User: The target is pyridoxal phosphate homeostasis protein from Pseudomonadota.

Target sequence: MNISHNLSLVLDRINKAESTAHRKLGSVQLLAVSKTQPASAVRAAIEAGHRHFGENYLQDALSKIPHFPEATWHFIGTIQSNKTRDIAKHFDYVHSVSSLKVIQRLNAQREEEQGPLNIFLQMNVAHEASKSGANQREIEELAAAALDSPRLNLLGLMAIPPAGLTPEELGTYYRKLTGQQNKLAQRFGQVLGECSFGMSQDLEVAIASGSTWVRVGTAIFGPRAGTIANN

Starting nanobody: QVQLQESGGGLVQAGGSLRLSCAASGTLGEYDQMGWYRQAPGKQREWVAGIDGRDNTAYADFVKGRFTISRDNAKNTVFLQMNSLKPEDTAVYYCNRRERGLRRSEYPWGKGTQVTVSS

The predicted pose of the binder on its target:
């Protein structure tokens, strides 16, 4: 699989979706999800000009991050409280913040010399179906805490929709997210200029709904790295 | 400490336009923001619009497309173009600068500029 070619296809798909949605070219950034991929795959993407990589698993990410000082690293996985020090130290973005404890720990553990850590708050738009992410009341409290945290930079909201939604249902889901983000901006008098939602299967709906970060893995890197047969 | 100076206020008839300026003594960093707020007599100060160092913008719902925030990096100036003005837009307009590393209570404010919209 040619990573450079795959990147160009995904970028072309993003550009087409932006045009269809009447959005300015470049409004949507691509996060290359490199979880479980070897350092050689990340290097191929960097050689093709790509700089933003998403990781779900801290130890997997730590094996790659030191080799690529030119890359920007995004943590998109579940945050365990005992891992926040390493996340604050090694990442530039965290998309999956959903508790006050994590906000407080990341703020305390982010070194002043690194500049503020960019964060998204993960929202649970479908309140009754899951305990992942923060509900509407919680998100307002978390936003206040993040805005009072000098070592954090609140960019906006993130969501991961449930499986099986139709495109229309998914559009409604994403508009609830962006609606909540607009309410936070008004409540706190803040520009919340970015949002993280959309993956390979729903890229066009996400872009039509106002996403600024889309997260794509297999379409760039192929199936799992290491095609080595057990032989 | 960043100093902020508003200008461009005045008296205008309903339906008219004004352009407010906020000159800052220092550059706007990528993660910093400038905001416009307003305060009518007897009311709390309310946010109107904001812009960050990457030119992302946000507006209060009552703006309804009538106001546009913009900036000129070379002059460290932020503008608020106000069109279709209504008497309820009468207020003192303040600019405010949010900087990373400061608490919200530490953000510098300008002295304000009066906008009066007559019917």

Advisor: Every structure and binding effect described here is computed, not measured.

User: Numbering each chain sequentially, what does asparagine in place of the nanobody's Tyr31 do?

Advisor: By the model, binding is about as likely as before. Tyr31, in CDR1, rests against the target's Asn118 and Asn153. Asparagine reaches only Asn153 but hydrogen-bonds to it, perhaps an even trade. The starting design remains the current lead.

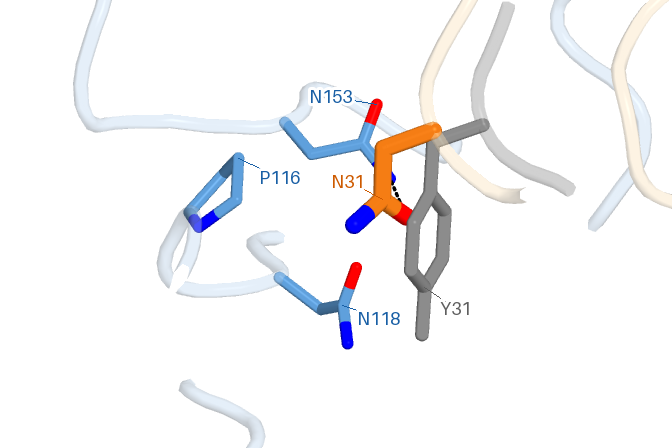
Asparagine (orange) in place of Tyr31 (gray), with target Pro116, Asn118 and Asn153 (blue). Dashes in these pictures mark polar contacts in a single prediction; the text follows the consensus of the predictions, so the two can differ.

User: And lysine in place of Arg100, in CDR3?

Advisor: The model finds this more likely to bind, making it the current lead. Arginine lies against target Pro116 and Asn153. Lysine keeps Pro116, exchanges Asn153 for Pro150, and hydrogen-bonds to the backbone of Ser149 and Leu152, whose carbonyls probably suit its charged tip.

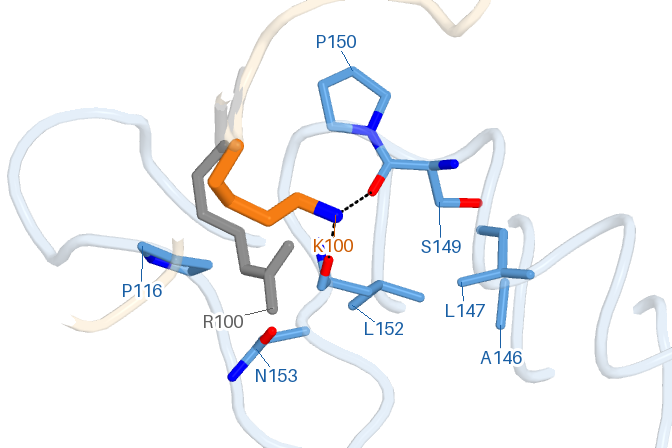
Lysine in place of Arg100, with target Pro116, Ser149, Pro150, Leu152 and Asn153.

User: What about asparagine in place of Asp32, arginine back in place of Lys100, and proline in place of Gly101?

Advisor: Predicted binding becomes more likely, and all three carry forward. Arg100 now meets target Leu147 and hydrogen-bonds to Asn153, Gln190 and the backbone of Leu154 and Val191. Gly101 grazed target Pro150, whereas proline sits against Asp148. The binder's Leu102 gains target Leu147 and Phe188, though its Arg104 loses a salt bridge to Asp148. Position 32 makes no lasting contact either way. Proline may stiffen CDR3 into a useful shape, but this step isolates no single substitution.

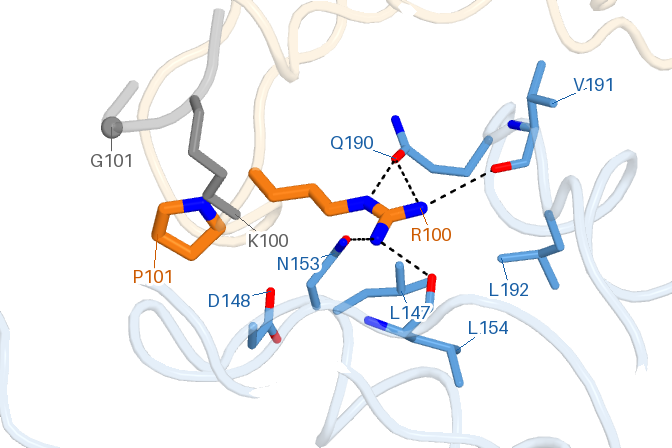
Arginine in place of Lys100 and proline in place of Gly101, the old binder overlaid on the new pose, with target Leu147, Asp148, Asn153 and Gln190.

User: Leucine in place of Arg98, also in CDR3?

Advisor: The modelled chance of binding hardly moves, so Arg98 stays. Leucine leans on target Gln190, where arginine made a backbone hydrogen bond. The binder's Glu99 picks up such a bond and Pro101 adds contacts, possibly offsetting hydrogen bonds lost by Arg100.

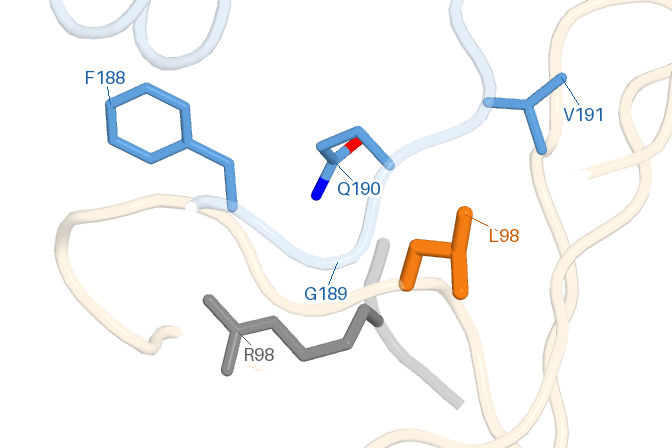
Leucine in place of Arg98, with target Phe188 through Val191.

User: Tyrosine in place of Gly50, leucine in place of Asn56, and methionine in place of Pro101?

Advisor: This is far less likely to bind, by the model. In the current lead, CDR2's Gly50 and Asn56 lie by target Val191 and Gly193 respectively, and Pro101 meets Asp148. The variant cannot be placed reliably, so contacts cannot identify the cause.

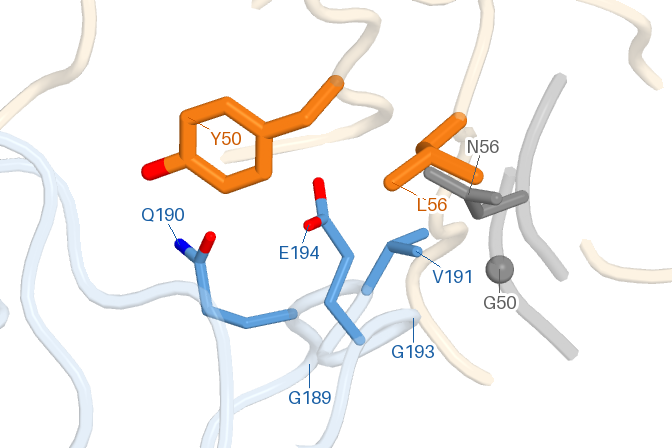
Leucine in place of Asn56 and tyrosine in place of Gly50, with target Val191, Gly193 and Glu194.

User: How does serine in place of Asp52, in CDR2, fare?

Advisor: The predicted likelihood of binding falls sharply. Serine touches target Val191 just as aspartate does, but despite new hydrogen bonds elsewhere, the binder's Trp47 loses target Ala185 and its Arg100 loses Leu147 and Leu154. Aspartate may help position the wider interface.

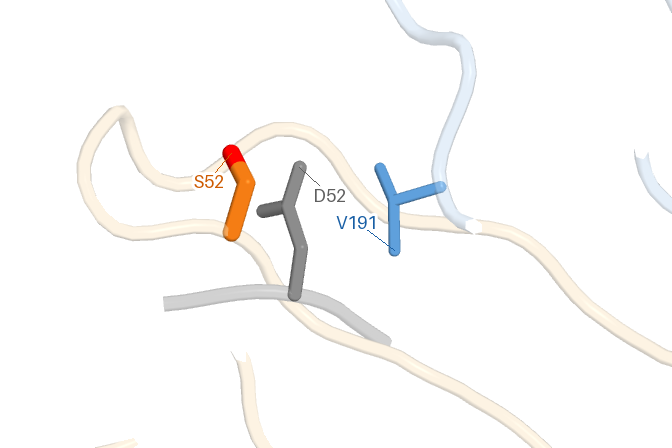
Serine in place of Asp52, with target Val191.

User: Phenylalanine in place of Asp52?

Advisor: Binding is much less likely in the model. No dependable pose emerges to show whether the ring keeps aspartate's contact with target Val191.

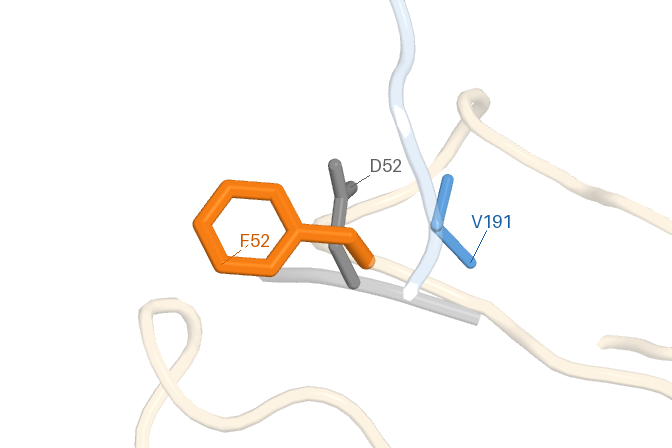
Phenylalanine in place of Asp52, overlaid on the earlier pose, with target Val191.

User: Glycine in place of Asp52?

Advisor: It too is predicted to be far less likely to bind, and its placement is uncertain. Since smaller and larger replacements all suffer, aspartate's charge or shape probably matters beyond touching target Val191. Asp52 stays.

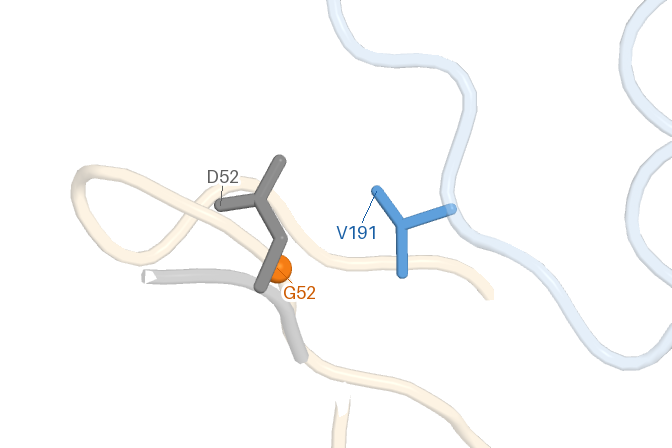
Glycine in place of Asp52, overlaid on the earlier pose, with target Val191.

User: What happens with isoleucine in place of Arg100?

Advisor: The model makes binding far less likely. Isoleucine only skims target Leu147 and Asp148, and its short nonpolar side chain cannot supply arginine's hydrogen bonds. The binder's Leu102 and Arg103 also lose backbone bonds, suggesting that a long, positive side chain anchors this loop.

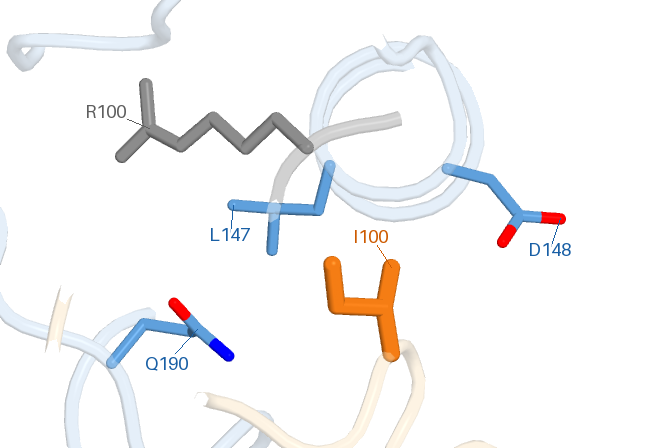
Isoleucine in place of Arg100, the old binder overlaid on the new pose, with target Leu147, Asp148 and Gln190.

User: Tyrosine in place of Asn56?

Advisor: More likely to bind, by the model, this becomes the current lead. Tyrosine keeps asparagine's contact with target Gly193 and extends to Glu194. Glycine's lack of a side chain plausibly lets the broad ring settle close.

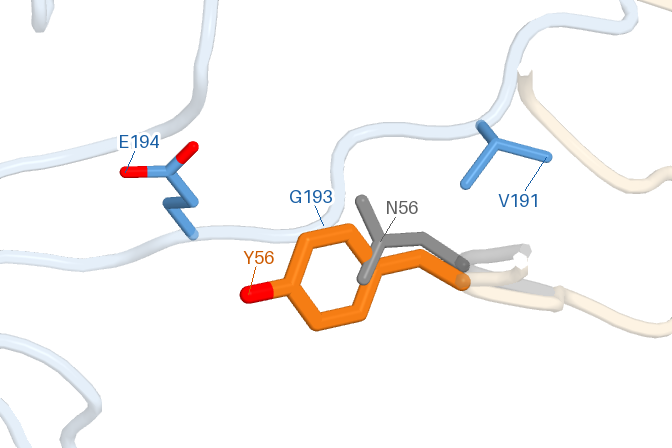
Tyrosine in place of Asn56, with target Val191, Gly193 and Glu194.

User: Valine in place of Gln33, aspartate in place of Tyr56, and leucine in place of Thr57?

Advisor: Together they leave predicted binding much less likely. The nanobody moves, and none of the new residues holds a contact. CDR1's Gln33 had hydrogen-bonded to the backbone of target Val191, which Thr57 brushed. Losing that bond, or putting aspartate near the target's negative Glu194, could hurt, but the effects cannot be separated.

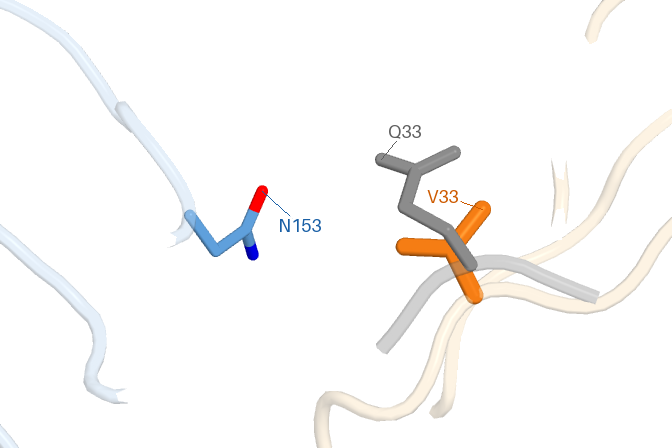
Valine in place of Gln33, the old binder overlaid on the new pose, with target Asn153.

User: Tyrosine in place of Arg98?

Advisor: The computed chance of binding drops steeply. In the current lead, Arg98 hydrogen-bonds to the backbone of target Phe188 and, through its own backbone, to Gln190. Tyrosine merely grazes Gln190, and the binder's Arg100 and Pro101 lose packing, so the ring may unsettle CDR3.

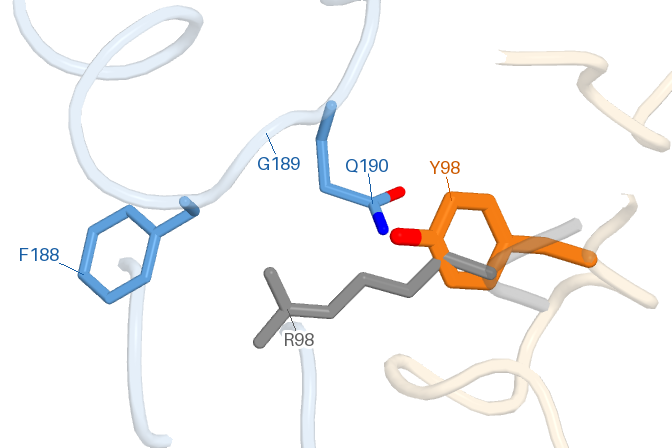
Tyrosine in place of Arg98, with target Phe188, Gly189 and Gln190.

User: Methionine in place of Arg98?

Advisor: Again the model rates binding far less likely. Methionine trades those bonds for contact with target Val191, while the binder's Gln33 loses its bond to that residue. Leucine was tolerated in an earlier lead, so disturbed neighbours may explain more than lost charge does.

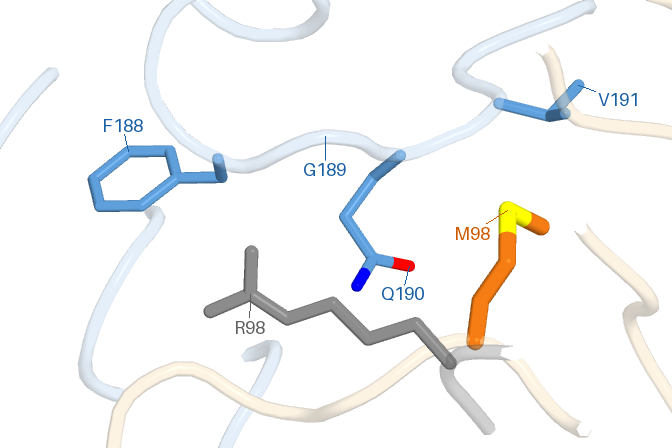
Methionine in place of Arg98, with target Phe188 through Val191.

User: How about tyrosine in place of Gln33, tryptophan in place of Gly50, and asparagine in place of Tyr59?

Advisor: This step is much less likely to yield binding, by the model, and gives no trustworthy pose. It removes Gln33's hold on target Gln190 and Val191, whereas Gly50 and Tyr59 only brushed Val191 and Gln186 respectively. Both steps that enlarge Gly50 fare badly, hinting at crowding, though neither isolates it.

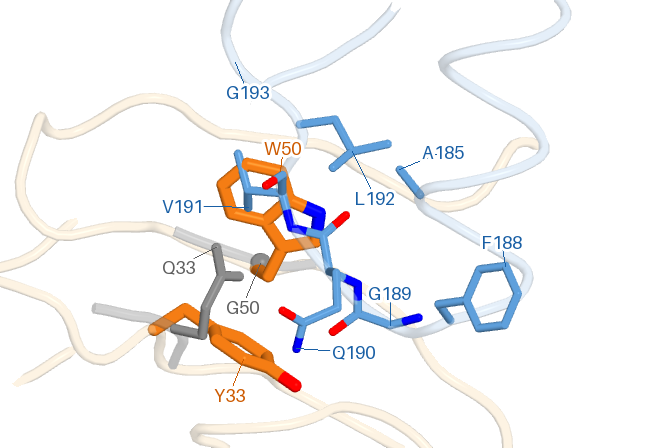
Tyrosine in place of Gln33 and tryptophan in place of Gly50, overlaid on the earlier pose, with target Ala185 and Phe188 through Gly193.

User: Lysine in place of Arg98, asparagine in place of Pro101, and glutamine in place of Leu102?

Advisor: Binding comes out far less likely in the prediction. The nanobody repositions, and the new residues hydrogen-bond to target Gly189, Leu154 and Gln190 respectively. That apparently cannot replace what goes, including proline's fit against target Asp148 and Pro150 and leucine's against Leu147 and Phe188.

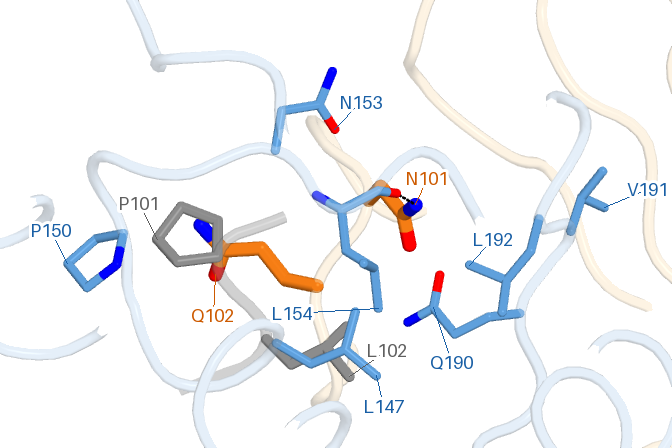
Asparagine in place of Pro101 and glutamine in place of Leu102, the old binder overlaid on the new pose, with target Leu147, Pro150, Leu154 and Gln190.

User: Lysine in place of Leu102?

Advisor: By the model, it is far less likely to bind. Leucine nestles against target Leu147, Phe188 and Gln190 and pairs backbones with Leu147. Lysine scarcely reaches Asp148, and the binder's Arg98 loses its hydrogen bonds. A charge seems ill-suited to this largely hydrophobic patch.

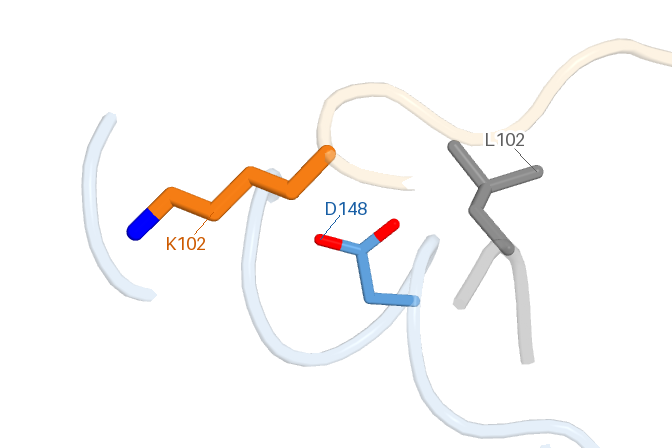
Lysine in place of Leu102, the old binder overlaid on the new pose, with target Asp148.

User: Which design is best overall, and what does this target want?

Advisor: The current lead, predicted to be far more likely to bind than the start, carries asparagine in place of Asp32, tyrosine in place of Asn56 and proline in place of Gly101.

Its sequence: QVQLQESGGGLVQAGGSLRLSCAASGTLGEYNQMGWYRQAPGKQREWVAGIDGRDYTAYADFVKGRFTISRDNAKNTVFLQMNSLKPEDTAVYYCNRRERPLRRSEYPWGKGTQVTVSS

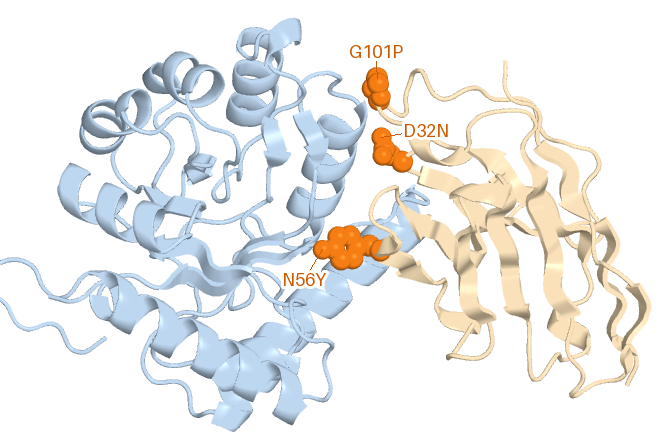
The final complex, target pale blue and binder pale orange, with the binder's substituted Asn32, Tyr56 and Pro101 as orange spheres.

The predictions favor surrounding the target's Gly189 to Gly193 loop while gripping Leu147 and Asp148. In CDR3, that means a long, positive hydrogen-bond donor at 100 and hydrophobic leucine at 102, with Pro101 supported only in combination. Arginine suits 98, where leucine was also tolerated.

Elsewhere they favor Gln33 and Asp52 beside target Val191, and an aromatic tyrosine at 56 against target Gly193 and Glu194. Arg54's salt bridge to target Glu194 and framework Trp47, Ala60 and Asp61 around target Gln186 complete the interface, though no step varies them.

The predictions argue against replacing Asp52, or placing isoleucine at 100, lysine at 102, or tyrosine or methionine at 98, and more tentatively against a bulky ring at 50.